The target was Radial spoke head 1 from Thoracicalcarea.

Target sequence: MIEQRPGEKTGEAEFHFPNGDSYSGGYKIWPEEKIKSYGIMRHGEGTYTTQDGGRYSGDWMEDCLEGQVTIQYPDGSSFEGTLQDGHYSGPGRYRFPDGSYFEGSFVGSQVTGQGIWVDAEGQQWRGEFAPDKALSLRFKHNL

Starting minibinder sequence: MTEEQLEEVEKLFSQIFKILYKYPLGDDGEANGKLMIYVIRLAPEILNEEISEEKREKKIKELRKILKALKKLFGQ

Modelled complex:
């Protein structure tokens, strides 16, 4: 639970940073009387865009992207799913530029449980992943 | 593919994932998951009975390179 700071307000805006990154979305702002200035954080729905073309969209909680997200990586791959503490968490789908993708479950960004690989031609392959055991990766072609 | 190739591939996957489950690749919390997914992508390409042995061996060589790089990076 995040408690409000005295004088805290929310808004929506577009920010452009010196490093070439940008942010468009919700924010929090509050006075910091000790330094006679303001604190500001990303908060609410928003998209952070990196100078090299990455895009991070979803719900921001005090500068942290949490919960359901959509990520476009600079290399053309993407992720749709859930983040927790900066890690893939829960159900998610990772897509490569050729249209192939992996769909499965994550704990701390680690693949666990059952997952499905779908190649660029649409063929499905199933696998099981167990972090505490030696992996027996035998994908079965599932039409 | 030969049974020897299958045993090597399973061992390579197991060793790669063991390292990735244990060591973070960097400050980016997504990095280990991204590499795991990339390695998972190679499995159906290697296990496809319709590819040539030349193409299969090239993919197995890629797995060997990944494991070698991880061992170097983490002192394994």
């Amino acid at each position: 639970m995040i408690e409000q700071r005295p004088g805290e307000k929310t808004g929506e805006a577009e920010f452009h940073f010196p490093n070439g990154d940008s942010y468009s979305g919700g924010y929090k702002i509050w006075p910091e009387e000790k330094i006679k200035s303001y604190g500001i954080m990303r908060h609410g729905e928003g998209t952070y865009t990196t100078q090299d073309g990455g895009r991070y969209s979803g719900d921001w909680m005090e500068d942290c992207l949490e919960g359901q997200v959509t990520i476009q990586y600079p290399d053309g791959s993407s992720f749709e799913g859930t983040l927790q503490d900066g890690h893939y968490s829960g159900p998610g789908r990772y897509r490569f530029p050729d249209g192939s993708y992996f769909e499965g479950s994550f704990v701390g960004s680690q693949v666990t449980g059952q997952g499905i690989w779908v190649d660029a031609e649409g063929q499905q392959w199933r696998g099981e992943f167990a972090p505490d055991k030696a992996l027996s990766l035998r994908f079965k072609h599932n039409l | 593919m030969t049974e020897e190739q299958l045993e090597e591939v399973e061992k390579l996957f197991s060793q790669i994932f063991k390292i990735l489950y244990k060591y973070p690749l960097g400050d980016d919390g997504e990095a280990n998951g991204k590499l795991m997914i990339y390695v998972i992508r190679l499995a159906p390409e290697i296990l496809n009975e319709e590819i040539s042995e030349e193409k299969r061996e090239k993919k197995i060589k890629e797995l060997r390179k990944i494991l070698k790089a991880l061992k170097k990076l983490f002192g394994q």

All structures and effects on binding were predicted computationally, and none was measured.

The first candidate carried Arg41→Lys in the binder's second helix and ranked about level with the starting design, which remained the baseline. Lysine still lay against target Phe96 and Trp117 but lost the salt bridge to Asp98. The long hydrocarbon stem common to both side chains may therefore have mattered more than the charge pair.

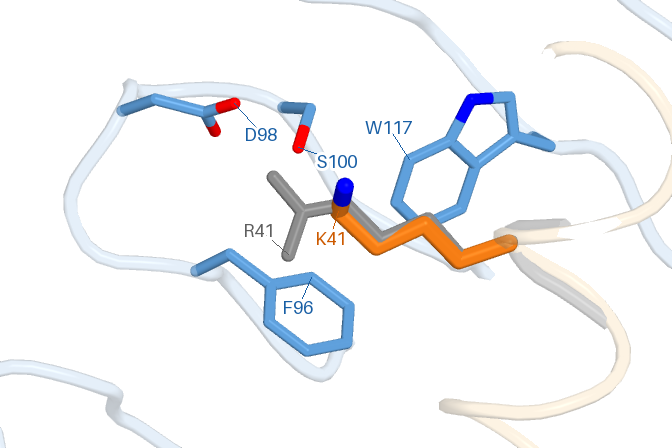
Binder Arg41→Lys, with the old side chain in gray, the new one in orange, and target Phe96, Asp98, Ser100 and Trp117 in blue. These views use one predicted model apiece and draw its polar contacts as dashes; the description keeps to bonds found in a majority of the models.

Lys34→Phe, in the same helix, ranked lower. Lysine had rested against target Tyr73, Tyr88 and Tyr94. Although these neighbors might seem to suit another aromatic ring, the candidate could not be placed reliably, leaving the cause uncertain.

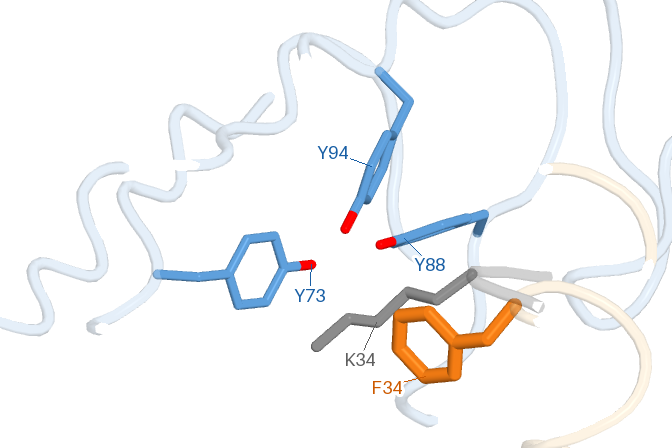
Binder Lys34→Phe with target Tyr73, Tyr88 and Tyr94.

Introducing Leu6→Pro into the first helix left the ranking essentially unchanged, and the mutation was not kept. Neither residue made steady contact with the target. Proline usually disturbs helices, but was perhaps tolerated so near the start of the chain.

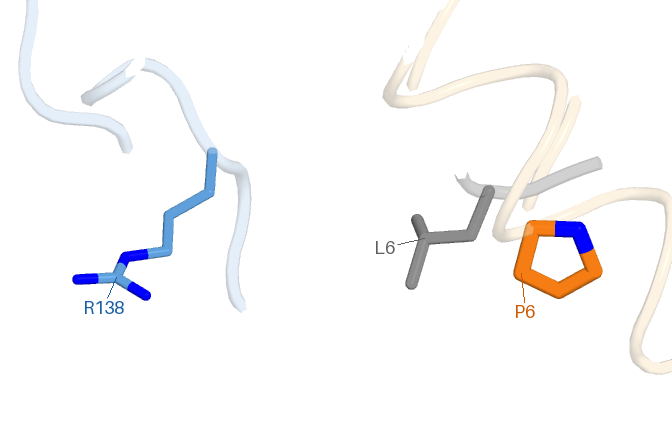
Binder Leu6→Pro with target Arg138.

With Asn32→His in the second helix, the design ranked higher and became the baseline. Asparagine had only grazed target Ser109, and histidine did no more with Gln110. Elsewhere, binder Phe17 and Glu30 lost their packing against target Phe129 and Tyr73, respectively, and binder Gly29 lost a backbone hydrogen bond to target His87. These contacts did not explain the gain.

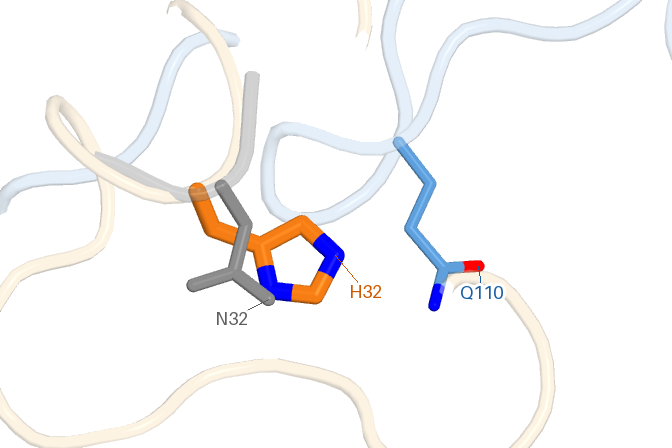
Binder Asn32→His beside target Gln110.

Ile37→Glu, midway along the second helix, ranked far lower. Isoleucine had occupied an aromatic cluster formed by target Tyr94, Phe96, Phe102 and Phe106. No dependable pose emerged for glutamate, plausibly because burying a carboxylate among these rings would strip it of water with little compensation.

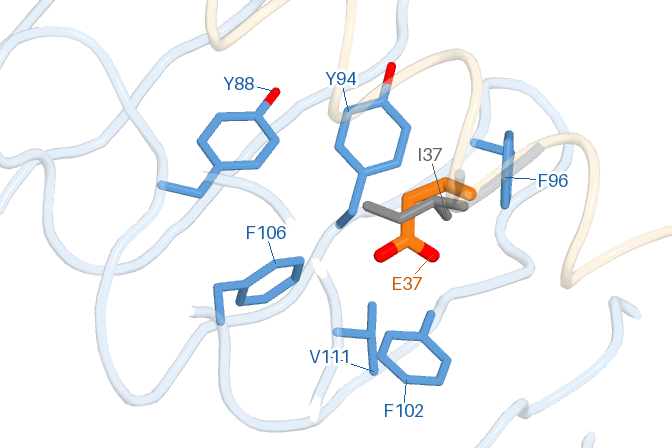
Binder Ile37→Glu with target Tyr94, Phe96, Phe102 and Phe106.

The first-helix mutation Tyr21→Arg also ranked far below the baseline. Tyrosine had packed against target Gln110, Ala130 and Pro131, hydrogen-bonded to the backbones of Val111 and Ala130, and used its own backbone to bond to Gln110. Arginine still touched Gln110 and Pro131 but replaced those bonds with one to the Pro131 backbone, and binder Glu30 lost contact with target Tyr56 and Tyr88. A flexible, charged chain apparently could not reproduce the fit of a flat ring tipped with a hydroxyl.

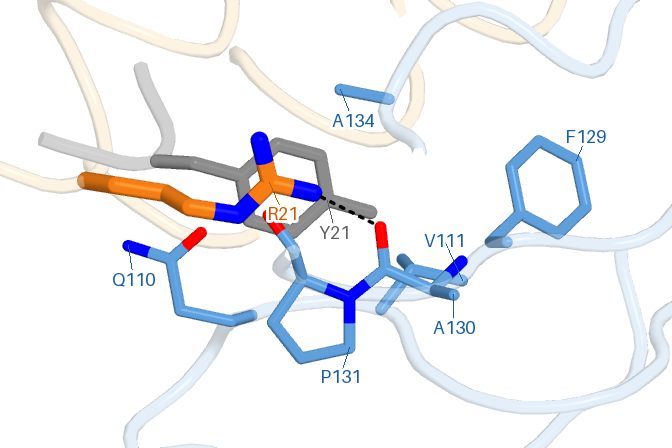
Binder Tyr21→Arg with target Gln110, Val111, Ala130 and Pro131.

The next candidate combined Gln15→Lys in the first helix with Gly33→Met in the second. It ranked higher, and both mutations entered the baseline. Position 15 had no steady target contact before or after. Whereas glycine had merely brushed target Tyr88 and Ser109, methionine packed against Tyr88, Tyr94 and Phe106. Binder Glu30 regained its packing against target Tyr73, although it and binder Gly29 lost hydrogen bonds. Better coverage of the aromatic surface was a plausible explanation, but neither mutation was tested alone.

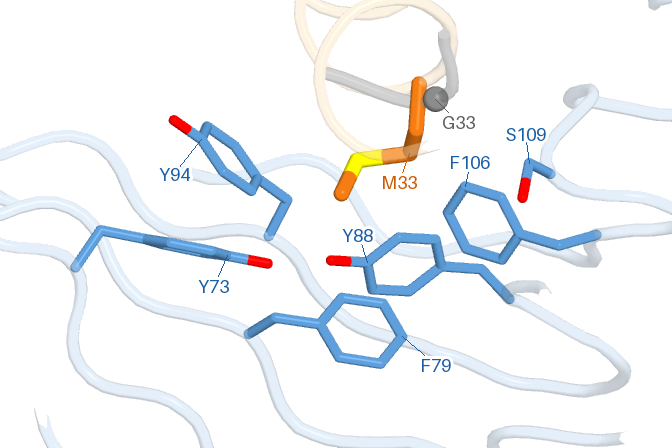
Binder Gly33→Met with target Tyr88, Tyr94, Phe106 and Ser109.

Ile40→Leu in the second helix sent the design much lower in the ranking. Isoleucine had contacted target Phe102, Val111, Phe129 and Phe139, of which leucine retained only Val111 and Phe129. Because the two residues match in size and are similarly hydrophobic, this pocket seemed sensitive to where the side chain branched.

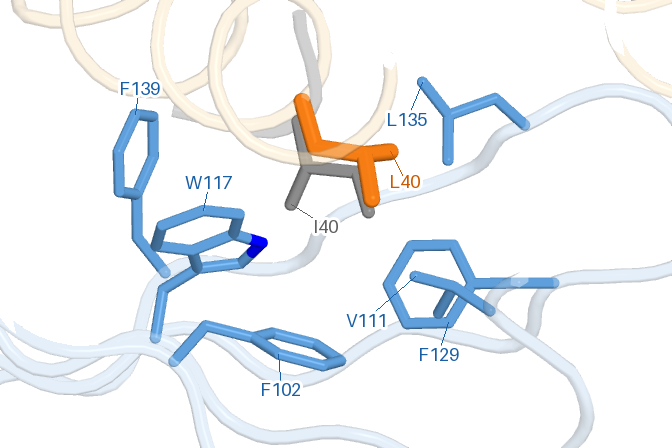
Binder Ile40→Leu with target Phe102, Val111, Phe129 and Phe139.

At the start of the second helix, Glu30→Arg ranked far lower. Arginine preserved glutamate's packing against target Tyr73 and Tyr88 and added a hydrogen bond to Tyr56, while binder Lys34 lost contact with target Tyr73. A positive charge one turn from that lysine may have unsettled it, although the contacts hardly accounted for so large a drop.

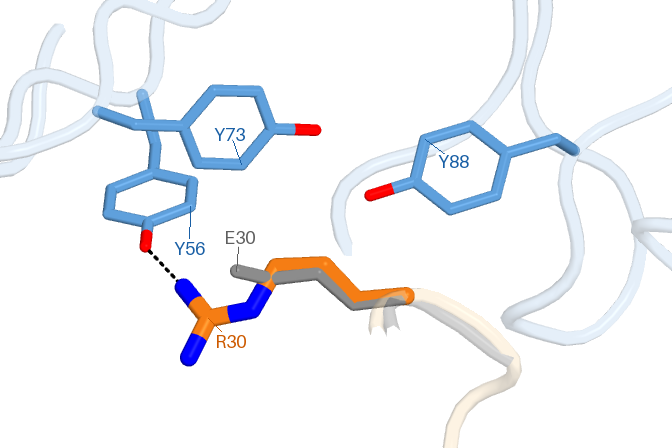
Binder Glu30→Arg with target Tyr56, Tyr73 and Tyr88.

A candidate bearing Leu20→Ile in the first helix ranked below the baseline. The leucine backbone had hydrogen-bonded to target Gln110, which isoleucine scarcely reached. Branching next to the main chain may have altered the local geometry enough to break that bond.

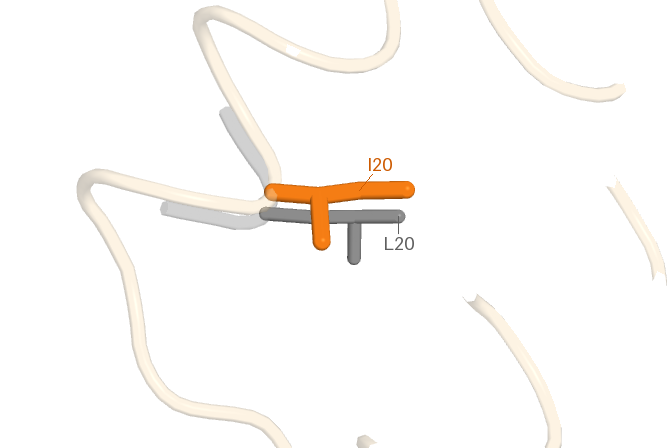
Close-up of binder Leu20→Ile.

Ile37→Lys, in the second helix, ranked far lower. Isoleucine's seat among target Tyr94, Phe96, Phe102 and Phe106 gave way to a complex that could not be modelled with confidence. Together with the glutamate result, this suggested that the cluster tolerated neither sign of charge.

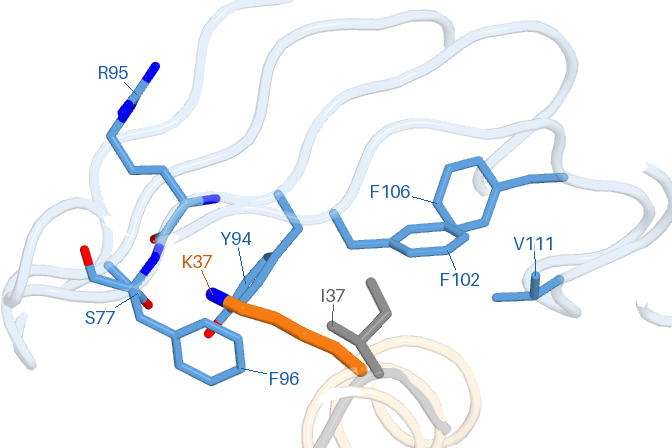
Binder Ile37→Lys, superimposed on the earlier design's pose, with target Tyr94, Phe96, Phe102 and Phe106.

Leu47→Met, at the end of the second helix, made little difference to the ranking and was not adopted. Leucine had touched target Leu137, whereas methionine found no steady partner, implying that this peripheral contact contributed little.

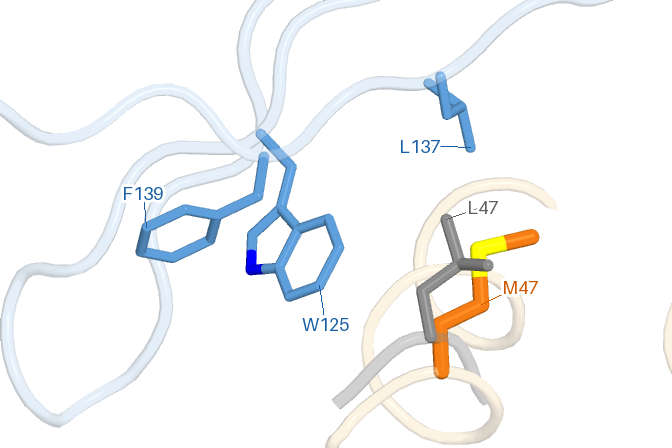
Binder Leu47→Met with target Trp125, Leu137 and Phe139.

Paired in the second helix, Glu30→Arg and Ile40→Ala ranked far lower. Arginine kept contact with target Tyr73, lost Tyr88 and formed a salt bridge with Asp75, while alanine retained only Phe129 from isoleucine's pocket. The binder shifted, and its Tyr21 separated from target Gln110. An underfilled pocket was probably unfavorable, but Glu30→Arg had already caused a large drop alone, so alanine's share was unresolved.

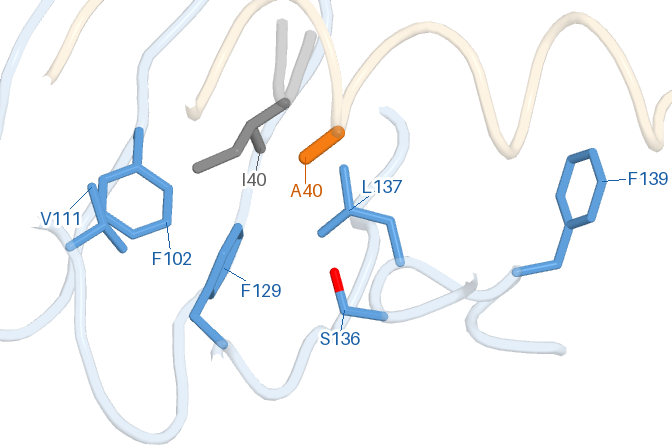
Binder Ile40→Ala with target Phe102, Val111, Phe129 and Phe139.

Another second-helix pair, Met33→Leu and Ile37→Trp, ranked far beneath the baseline. The previous residues had together covered target Tyr88, Tyr94, Phe96, Phe102 and Phe106, and their replacements yielded no trustworthy pose. Tryptophan may have been too bulky for the cluster, though its effect could not be separated from that of leucine.

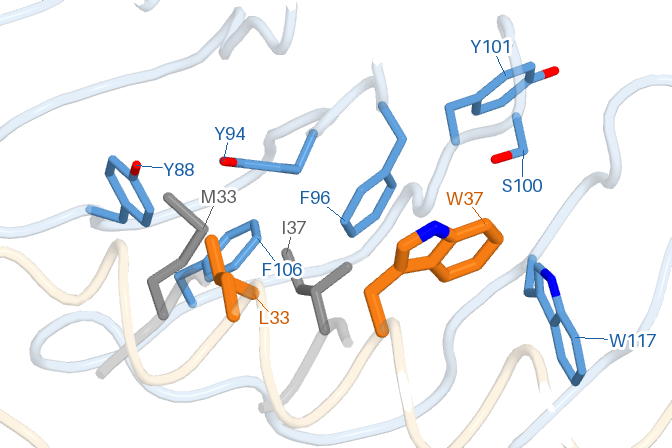
Binder Met33→Leu and Ile37→Trp with target Tyr88, Tyr94, Phe96 and Phe106.

When Leu20→Phe in the first helix accompanied Ile40→Gln in the second, the candidate ranked much lower. Position 20 lost its backbone bond to target Gln110. Glutamine contacted target Phe102, Gln110 and Val111 and hydrogen-bonded to the Val111 backbone, but gave up Phe129 and Phe139. The binder also moved, breaking the hydrogen bonds from its Tyr21 to target Gln110 and Val111. A polar amide in a hydrophobic pocket was one possible cause, but either mutation could have contributed.

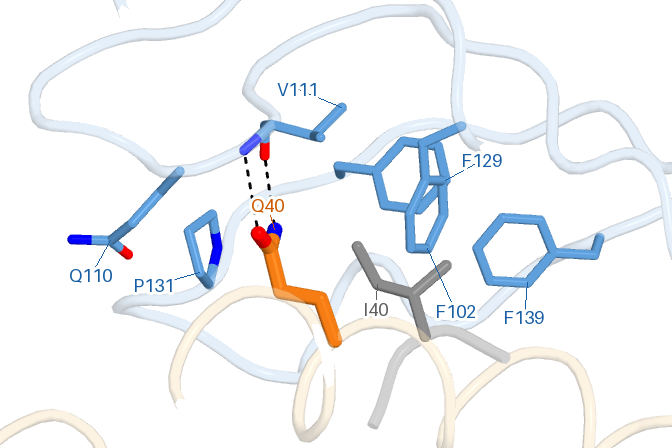
Binder Ile40→Gln with target Phe102, Gln110, Val111, Phe129 and Phe139.

Pro44→Ala, late in the second helix, ranked higher and was carried into the baseline. Alanine kept proline's packing against target Trp117 and Trp125, though not Phe139. Binder Glu10 and Phe13 gained contacts with target Leu135 and Phe129, respectively, and binder Lys34 formed a salt bridge with target Asp75. Meanwhile, binder Phe17 and Ala43 lost their respective contacts with target Leu135 and Phe139. Alanine restores the backbone hydrogen-bond donor that proline lacks, so a more regular helix may have settled better against the target.

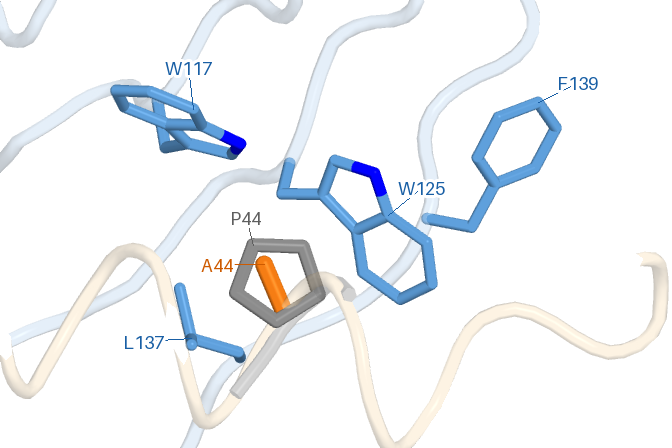
Binder Pro44→Ala with target Trp117, Trp125, Leu137 and Phe139.

Tyr21→Trp and Ile37→Tyr, in the first and second helices, together ranked far lower. Tyrosine at 21 had linked the target loops bearing Val111 and Ala130, and isoleucine had filled the aromatic cluster around target Phe96. The candidate could not be positioned reliably. Both replacements were larger and might have crowded their sites, but their effects were not separated.

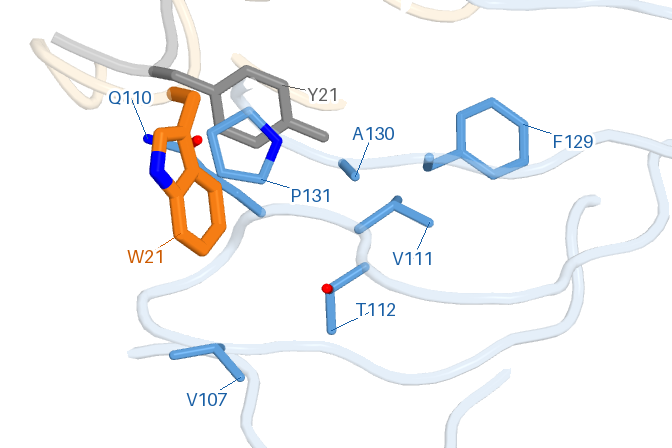
Binder Tyr21→Trp with target Gln110, Val111, Ala130 and Pro131.

The first-helix candidate Glu10→Phe ranked roughly on a par with the baseline and was not retained. Glutamate's contact with target Leu135 disappeared, and phenylalanine made no lasting contact in its place. Binder Ile40 and Ala43 also lost touch with target Leu137 and Leu135, respectively, suggesting that this edge of the interface was forgiving.

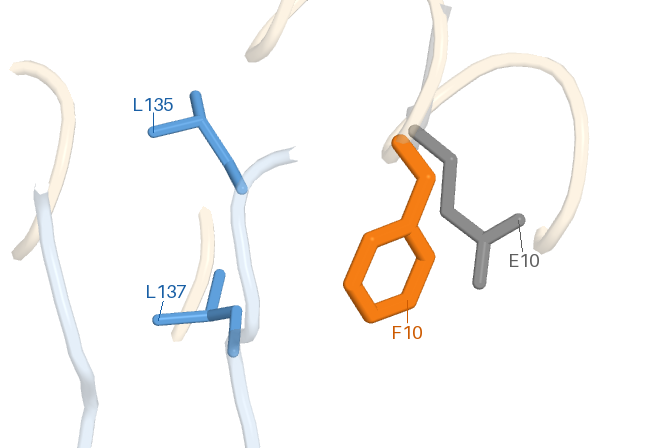
Binder Glu10→Phe with target Leu135 and Leu137.

Lys34→Pro, within the second helix, ranked far lower. Proline still lay against target Tyr73 and Tyr94 but could not form the salt bridge with Asp75. Binder Met33 gained a contact with target Phe79, yet binder Glu30 left target Tyr73 and Tyr88, and binder Tyr21 lost its backbone bond to target Gln110. Distortion of the helix probably compounded the loss of the charge pair.

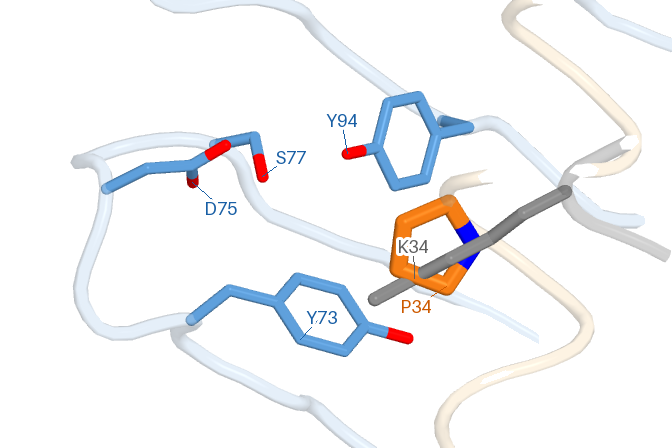
Binder Lys34→Pro with target Tyr73, Asp75, Ser77 and Tyr94.

The best design overall thus carried Gln15→Lys, Asn32→His, Gly33→Met and Pro44→Ala. It ranked far higher than the starting design, and its interface was predicted with confidence.

Final sequence: MTEEQLEEVEKLFSKIFKILYKYPLGDDGEAHMKLMIYVIRLAAEILNEEISEEKREKKIKELRKILKALKKLFGQ

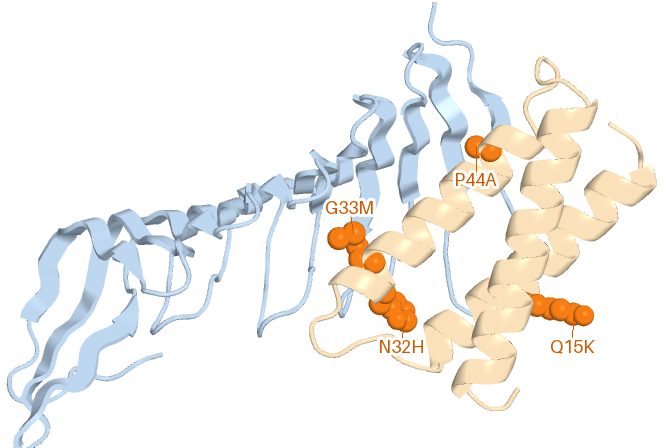
The whole final complex, with the target in pale blue, the binder in pale orange, and the side chains that differ from the start as orange spheres.

Taken together, the predictions favored a binder that laid a regular helix across the target's aromatic strands, with closely fitted hydrophobic side chains at its center. Isoleucine was preferred at binder position 37, among target Tyr94, Phe96, Phe102 and Phe106, and at position 40, against target Phe102, Val111 and Phe129. On the binder's first helix, tyrosine at 21 joined ring packing to hydrogen bonds with the target's loop backbones, and leucine was preferred beside it at 20. The predictions also favored binder Glu30 and Lys34 along the target's tyrosines, the latter paired with target Asp75, and binder Ala44 against target Trp117 and Trp125. Methionine at 33 extended the hydrophobic face, although its benefit was seen only alongside lysine at 15, and histidine at 32 was favored for no evident structural reason. Position 41 accepted either arginine or lysine, while positions 6, 10 and 47 tolerated the mutations tried.

The changes to avoid, for predicted binding, were charge at 37, altered branching at 20 or 40, arginine at 21 or 30, and phenylalanine or proline at 34. Larger aromatic residues at 21 and 37, and small or polar ones at 40, were also disfavored, though only on the evidence of paired mutations.